A binder for this site on the bacterial UPF0235 protein DMD35_15285 has to cover a chemically mixed surface, where strands and adjoining loops place nonpolar side chains beside hydroxyl groups, histidines and charged residues.

Target sequence: MRVDVKGTVVRVAVHVQPRASRSEIIGQHGAALKVRLQAPPVEGAANEALVRLLADSLGVPQRSVRVVAGAISRSKMVEVEGTTEDAVRALALPRNVTRRRSDG

Starting 84-residue helical minibinder: ESELEREYWDLMLQMVPFVEAMMARLRRAGMSAAAARAVANRRAMAYEPRAEELMRLIRRERREAGGEEAAEEEEEEEEEEEQQ

Predicted starting complex, target first:
């Protein structure tokens, strides 16, 4: 999975599957983070669900998460402020597990 | 790693400054933030056909390399039918 850092902003490609039974981060899919959303493929609803899911997963305010390109596409580019490259890469790991081990 | 994955990433990276430049031009011309964003997002749809093609090719490449991709194949078909 590729992650780009631009100043204090972390940038990641996200591939969205709408109309899922629940919203969840699936893992890495090619260069992108695959996400399922319990929302119709309507511009406002899907993007809002995506922003909420990522903000909650990364522990940042929702306004720190922005869909900067592809807002009406399944392939979206997302920028997150106030997070780290490592935190974003960790989203691709197995669900239900957050990285909380002490630094080794 | 694969050339297809690099091409997908490069395409997605190109889309960001495209949208930003479009929004900046429209805002300078007096368009509201909401209207400029809607126009820029619609123009960025030009990237979608190639992004989806690359994603399908990447899935095929992984399937041919691994052989254990049946669940992803079913998911891909569901997504494709849902969008059509």
């Amino acid at each position: 999975m590729r992650v780009d850092v631009k100043g204090t902003v972390v940038r990641v490609a996200v591939h969205v599957q709408p109309r899922a039974s629940r919203s969840e981060i699936i893992g890495q899919h090619g260069a992108a983070l695959k996400v399922r959303l319990q929302a119709p493929p309507v511009e406002g609803a899907a993007n809002e669900a995506l922003v909420r899911l990522l903000a909650d997963s990364l522990g940042v305010p929702q306004r720190s998460v922005r869909v900067v390109a592809g807002a009406i596409s399944r392939s979206k580019m997302v920028e997150v402020e106030g997070t780290t490259e490592d935190a974003v890469r960790a989203l691709a790991l197995p669900r239900n597990v957050t990285r909380r081990r002490s630094d080794g | 790693e694969s050339e297809l994955e690099r091409e997908y990433w490069d395409l997605m990276l190109q889309m960001v400054p495209f949208v930003e430049a479009m929004m900046a031009r429209l805002r300078r011309a007096g368009m509201s933030a909401a209207a400029a964003r809607a126009v820029a997002n619609r123009r960025a749809m030009a990237y979608e056909p190639r992004a989806e093609e690359l994603m399908r090719l990447i899935r095929r490449e992984r399937r041919e390399a691994g052989g254990e991709e049946a669940a992803e194949e079913e998911e891909e078909e569901e997504e494709e039918e849902e969008q059509q």

All structures and shifts in binding described here were computed, not measured. Each variant was made from, and compared with, the baseline, meaning the best design up to that point. Target residues are identified as such; all others belong to the binder.

## Variant 1

Once the binder acquired p.Trp9Leu, p.Met12Phe and p.Arg62Leu, the predicted complex was much less stable. In helix 1, Trp9 had spanned target Arg2, Val3, Asp4, Val12, Ala13 and Met77; of these, leucine reached only Arg2. Phe12 lacked methionine's contact with target Ala13, and the binder shifted. Losing the broad indole was a likely cost.

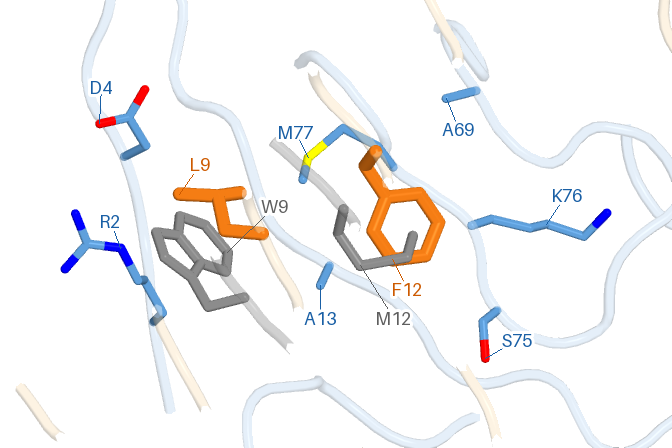
Changes p.Trp9Leu and p.Met12Phe, with old side chains gray, new ones orange, and target residues, including Arg2, Ala13 and Met77, blue. The close-ups each come from a single predicted structure, whose polar contacts are dashed; a bond that most other predictions lack is treated as absent in the text.

## Variant 2

With p.Glu48Asn, p.Glu75Gln and p.Glu82Arg in place, predicted binding fell. Glu48 in helix 2 had rested against target Ser73, whereas the shorter asparagine found no lasting partner. The helix 3 positions had made little or no contact, and the binder docked differently.

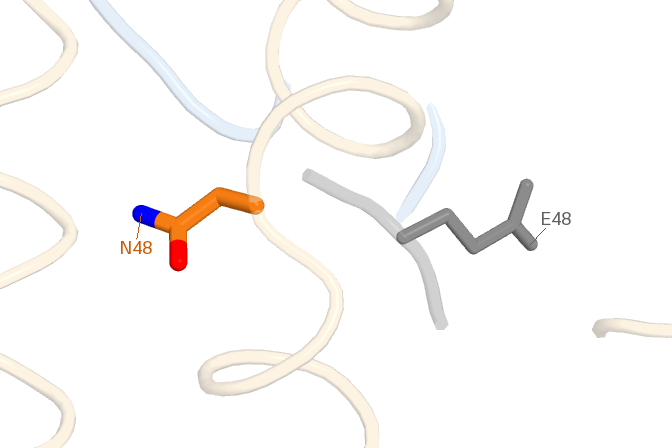
Change p.Glu48Asn, with the old binder overlaid on the new pose and no target residue near enough to draw.

## Variant 3

Modelling suggested that p.Leu13Met, p.Met45Phe and p.Glu52Gln hindered recognition of the target. Met13 gained packing against target Arg11 and Met77, while Phe45 exchanged target Ile72 for target Ala71. The binder shifted, and positions 52 and 8 both lost hydrogen bonds to target Ser75, perhaps outweighing the added packing.

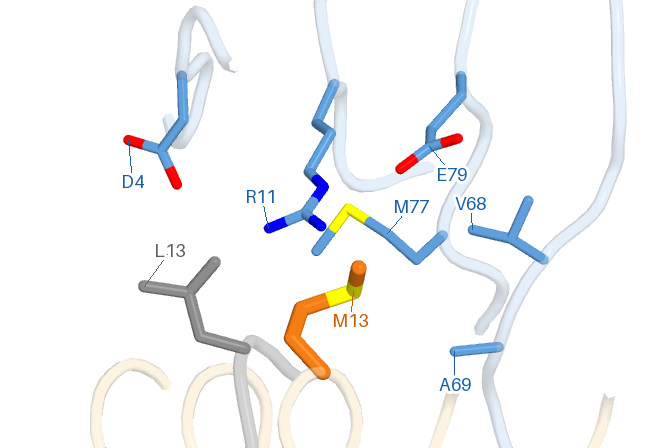
Change p.Leu13Met beside target Asp4, Arg11 and Met77.

## Variant 4

Against the baseline, p.Glu5Ser, p.Tyr8Phe and p.Glu76Ala produced tighter predicted binding, and all were carried forward. Ser5 stayed against target Gly30 and added a hydrogen bond to the target Ala31 backbone, suggesting that a small polar group suited this loop. Phe8 lost tyrosine's hydrogen bond but still lay against target Ala32 and Ser75. Ala76 had no persistent contact.

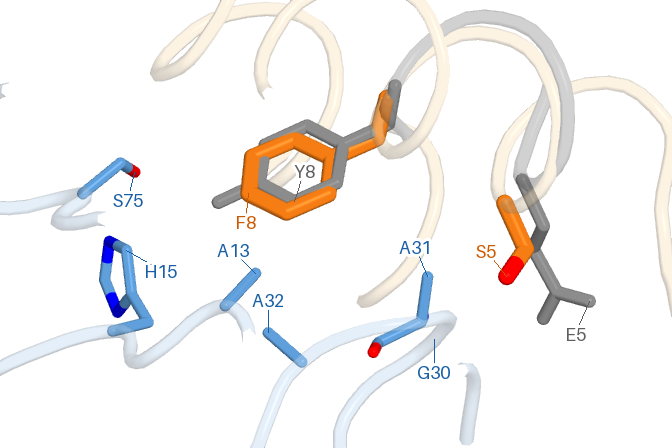
Changes p.Tyr8Phe and p.Glu5Ser near target Gly30, Ala31, Ala32 and Ser75.

## Variant 5

After the binder took on p.Met12Trp, p.Glu48His and p.Glu77His, the modelled complex was far less stable, with no reliable docking. Met12 had covered target Ser75, Lys76 and Met77; Glu48 had hydrogen-bonded to target Ser73 and Arg74, and Glu77 to target Gln17. Crowding by tryptophan or loss of these bonds could have contributed.

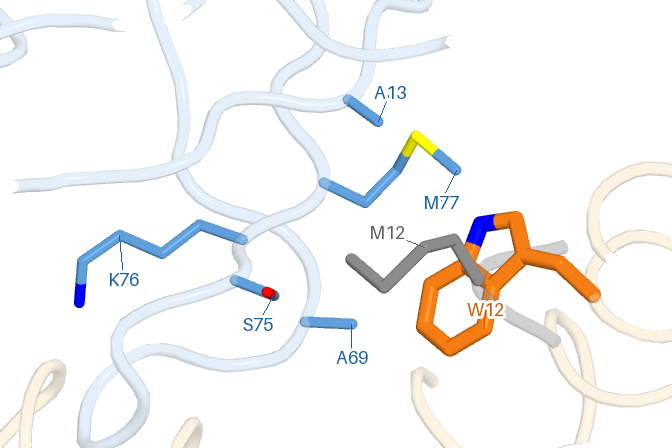
Change p.Met12Trp, overlaid on the earlier pose, near target Ser75, Lys76 and Met77.

## Variant 6

With p.Ser5Phe, p.Glu52Gln and p.Glu77Ser present, computed binding fell sharply. Phe5 reached target Met1 and Arg2 but had no hydroxyl for the target Ala31 backbone. Gln52 lost hydrogen bonds to target His15 and Ser75, and Ser77 the bond to target Gln17. New packing apparently could not replace these polar links.

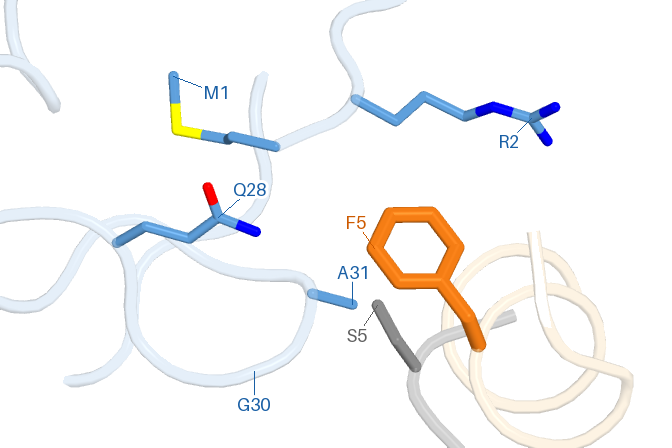
Change p.Ser5Phe beside target Met1, Arg2 and Ala31.

## Variant 7

The model indicated that p.Glu48Leu, p.Glu52Tyr and p.Gln84Asp severely hindered recognition, leaving the binder's placement uncertain. Both helix 2 glutamates had hydrogen-bonded to the target's Ser73–Ser75 stretch, and terminal Gln84 to target Arg19. Less polar replacements for the two carboxylates may have suited that stretch poorly.

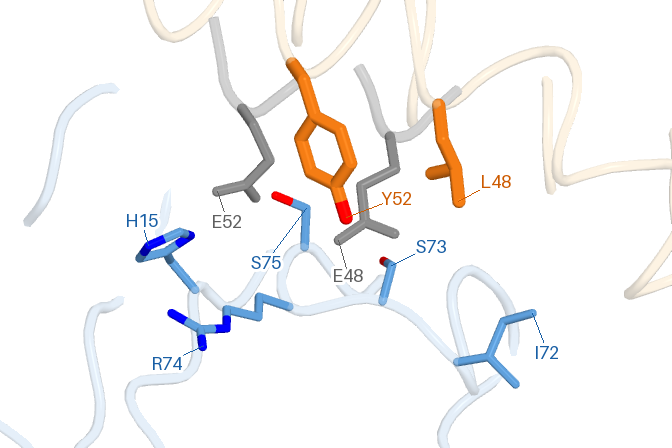
Changes p.Glu52Tyr and p.Glu48Leu near target His15, Ser73, Arg74 and Ser75.

## Variant 8

Relative to the baseline, p.Glu52Pro and p.Glu74Val gave much looser predicted binding and no dependable pose. Proline removed the carboxylate that had bonded to target His15 and Ser75 and, lacking a backbone NH, probably disturbed helix 2. Valine could not preserve Glu74's salt bridge to target Lys34.

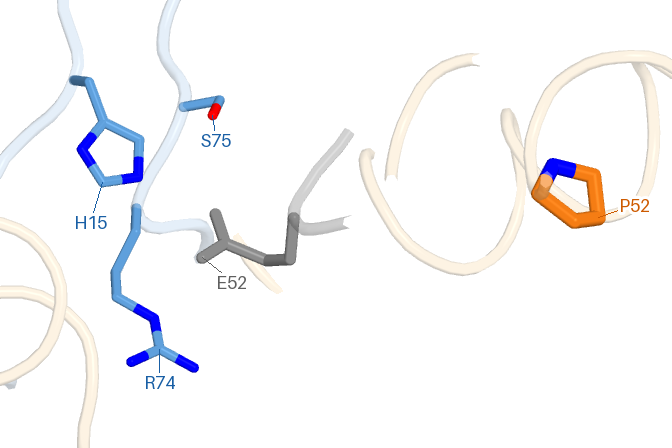
Change p.Glu52Pro, overlaid on the earlier pose, near target His15, Arg74 and Ser75.

## Variant 9

When the binder acquired p.Arg42Ala and p.Ile58Glu in helix 2, the computed complex was less stable. Position 42 still grazed target Ile72, and position 58 still met target His29 and Gly30, so local contacts offered no explanation. Farther away, Trp9 and Val16 lost some packing.

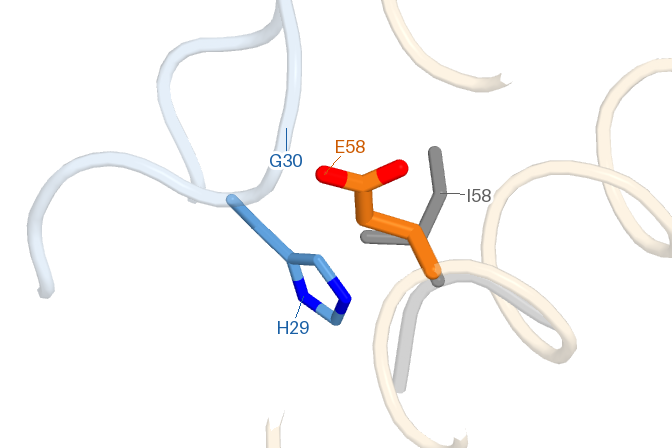
Change p.Ile58Glu beside target His29 and Gly30.

## Variant 10

With p.Phe8Val and p.Glu77Leu installed, predicted binding dropped steeply, and the binder could not be placed reliably. Valine was perhaps too short to replace the ring against target Ala32 and Ser75, while leucine's side chain could not hydrogen-bond to target Gln17.

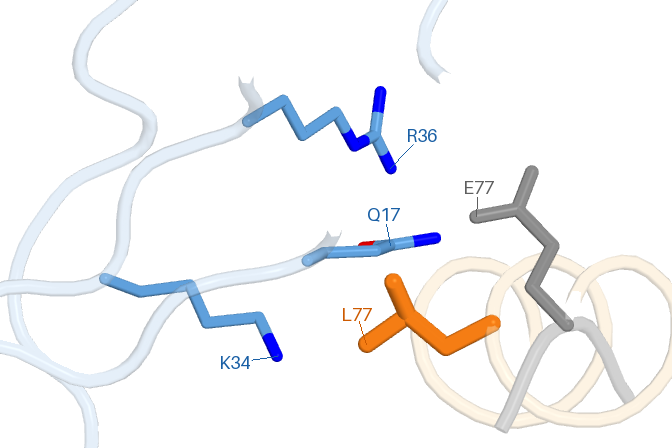
Change p.Glu77Leu, overlaid on the earlier pose, near target Gln17, Lys34 and Arg36.

## Variant 11

Modelling suggested that p.Gln14Asn, p.Ala38Arg and p.Glu68Pro enhanced recognition, and all entered the baseline. None of these positions, one in each helix, engaged the target steadily before or after, and Trp9 lost its contact with target Val3. The contacts did not explain the gain.

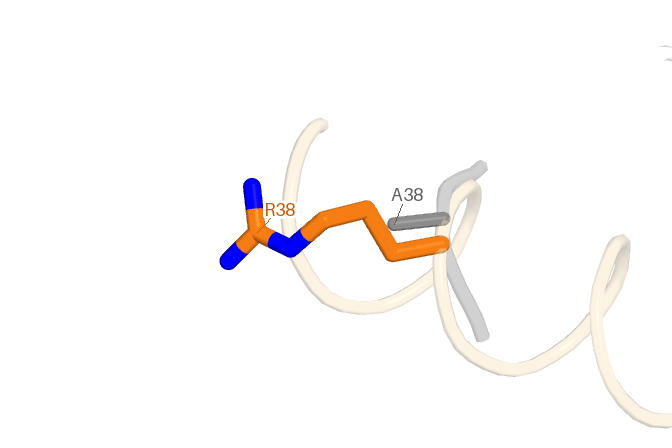
Change p.Ala38Arg, with no target residue close enough to show.

## Variant 12

Compared with that baseline, p.Leu13Ala and p.Asn41Asp produced tighter modelled binding, and both were kept. Alanine trimmed a helix 1 side chain that had only brushed the target, while Asp41 remained against target Ala71. The benefit may have been indirect: Val16 now met target Arg11 and Arg37 hydrogen-bonded to the target Val67 backbone, although contacts with target His29 were partly lost.

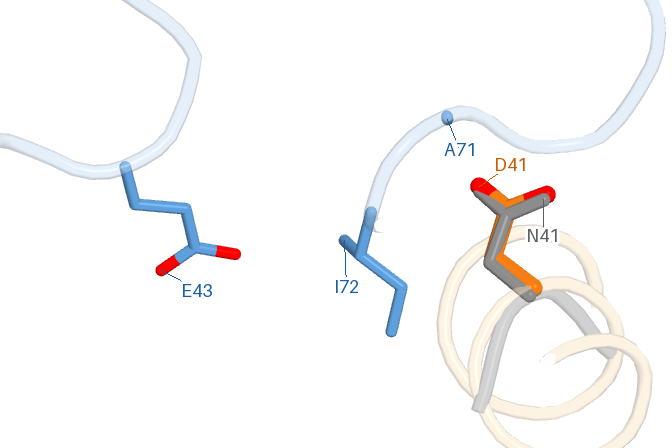
Change p.Asn41Asp near target Glu43, Ala71 and Ile72.

## Variant 13

Once the binder carried p.Phe8His, p.Asp41Phe and p.Gln84Trp, the predicted complex was far less stable and its geometry uncertain. Histidine put a polar ring where phenylalanine had met target Ala32 and Ser75, and Phe41 added bulk at a position facing target Ala71. Either could have been costly; Gln84 had made only marginal contact.

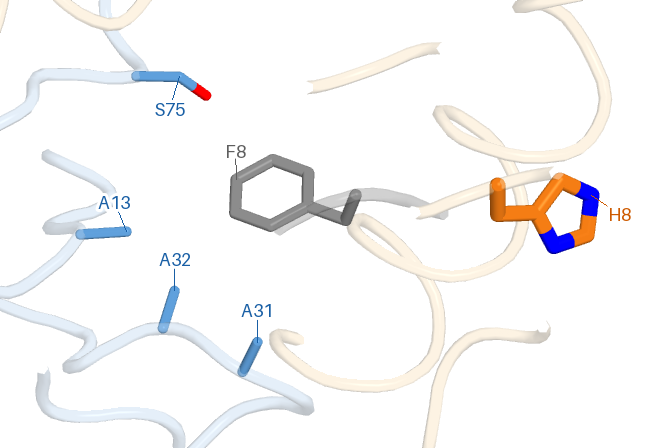
Change p.Phe8His, overlaid on the earlier pose, near target Ala13, Ala32 and Ser75.

## Variant 14

With p.Arg6Glu, p.Met15Tyr and p.Ile58Asn in place, expected binding fell greatly, and no trustworthy arrangement emerged. Arg6 and Ile58 had made little or no contact, but Met15 had lain across target Ala69 and Gly70. That surface may have accommodated flexible methionine more readily than a rigid ring.

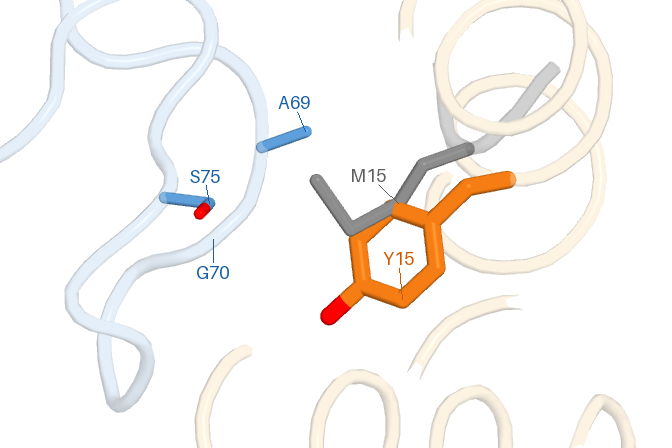
Change p.Met15Tyr near target Ala69, Gly70 and Ser75.

## Variant 15

The model suggested that p.Ser5Leu and p.Arg42Tyr strongly hindered recognition. Tyr42 settled against target Ile72, but Leu5 forfeited the hydrogen bond to the target Ala31 backbone, and Phe8 and Trp9 lost target Ser75 and Ala13, respectively. As in variant 6, a large nonpolar residue at position 5 seemed to displace its aromatic neighbours.

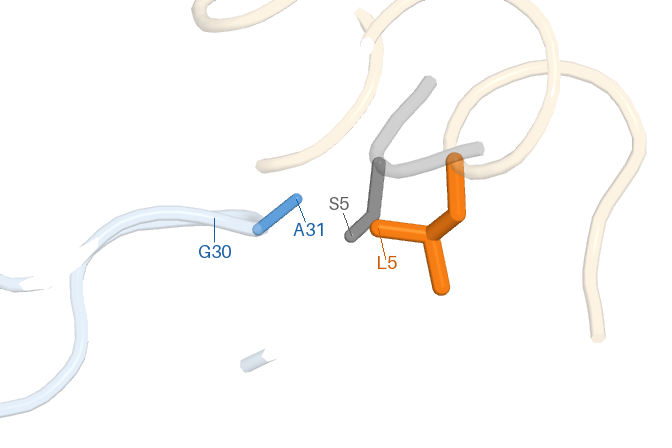
Change p.Ser5Leu beside target Gly30 and Ala31.

## Variant 16

Against the baseline, p.Glu1Asp, p.Glu77Lys and p.Glu80Asn produced roughly equivalent predicted binding and were not adopted. Position 1 lost its salt bridge to target Arg2, position 77 its bridge to target Lys34, and position 80 a glancing contact with target Gln17. These ion pairs appeared dispensable, possibly because water competed for the charges.

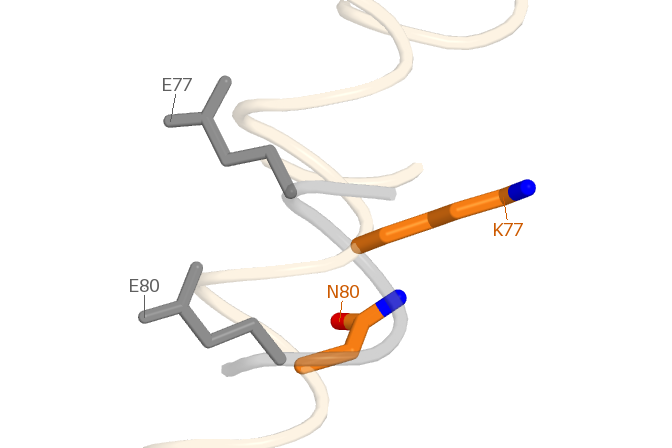
Changes p.Glu77Lys and p.Glu80Asn, with the old binder overlaid on the new pose and no target residue within drawing range.

## Variant 17

After the binder acquired p.Val16Glu, p.Arg42Val and p.Met45Arg, the modelled complex was much less stable. Glu16 formed salt bridges with target Lys6 and Arg11, but lost valine's packing against target Met77 and approached the like charge of target Glu79. Positions 42 and 45 stayed by target Ile72. Repulsion, and charge introduced at nonpolar contacts, plausibly outweighed the bridges.

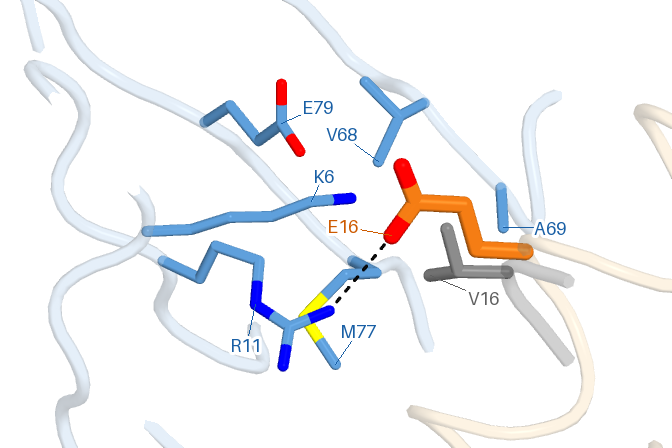
Change p.Val16Glu among target Lys6, Arg11, Val68, Met77 and Glu79.

## Variant 18

With p.Phe8Ile, p.Arg37Ala and p.Glu52Asp present, predicted binding fell. Ile8 lost the ring's packing against target Ala32 and Ser75, and Ala37 lost the hydrogen bond to the target Val67 backbone. The shorter Asp52 traded its bond to target His15 for a salt bridge with target Arg74, which apparently did not offset the losses.

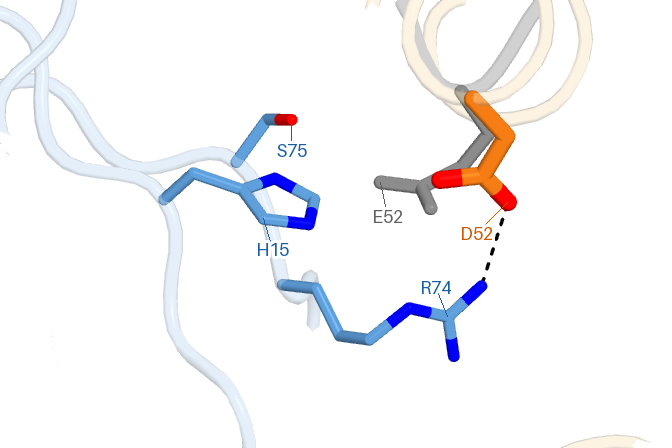
Change p.Glu52Asp near target His15, Arg74 and Ser75.

## The final design

Variant 12 was the best overall and was predicted to bind far better than the starting design. It combined p.Glu5Ser, p.Tyr8Phe, p.Leu13Ala, p.Gln14Asn, p.Ala38Arg, p.Asn41Asp, p.Glu68Pro and p.Glu76Ala.

Final sequence: ESELSREFWDLMANMVPFVEAMMARLRRAGMSAAAARRVADRRAMAYEPRAEELMRLIRRERREAGGPEAAEEEEAEEEEEEQQ

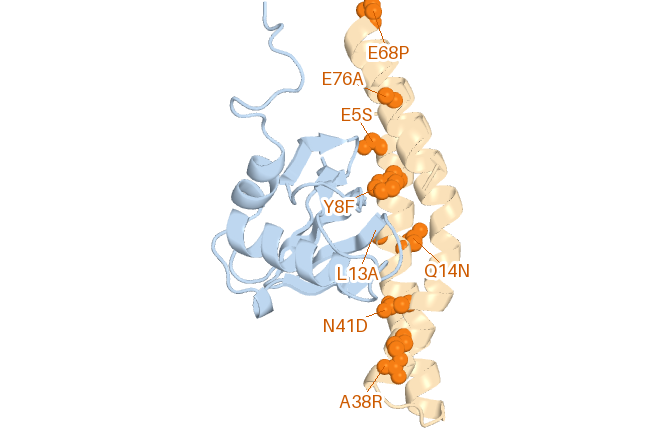
The final complex, with the target pale blue, the binder pale orange and side chains that differ from the start as orange spheres.

Because changes always came in groups, preferences at single positions remained inferences. In helix 1, the predictions favored a small hydrogen-bonding serine at position 5, facing the target Ala31 backbone, followed by a nonpolar face. That face placed Phe8 against target Ala32 and Ser75, the broad Trp9 ring across the strands, flexible Met12 and Met15 by target Met77 and Ala69, respectively, and compact Val16 against target Val68.

In helix 2, they favored Met45 against target Ile72 and full-length glutamates at positions 48 and 52, hydrogen-bonding to target Ser73 and His15, respectively. Salt bridges from positions 1 and 77 seemed optional. The predictions argued against large nonpolar residues at position 5, smaller side chains at 8 or 9, aromatic rings at 12 or 15, a negative charge at 16, and every tested replacement of Glu48 or Glu52.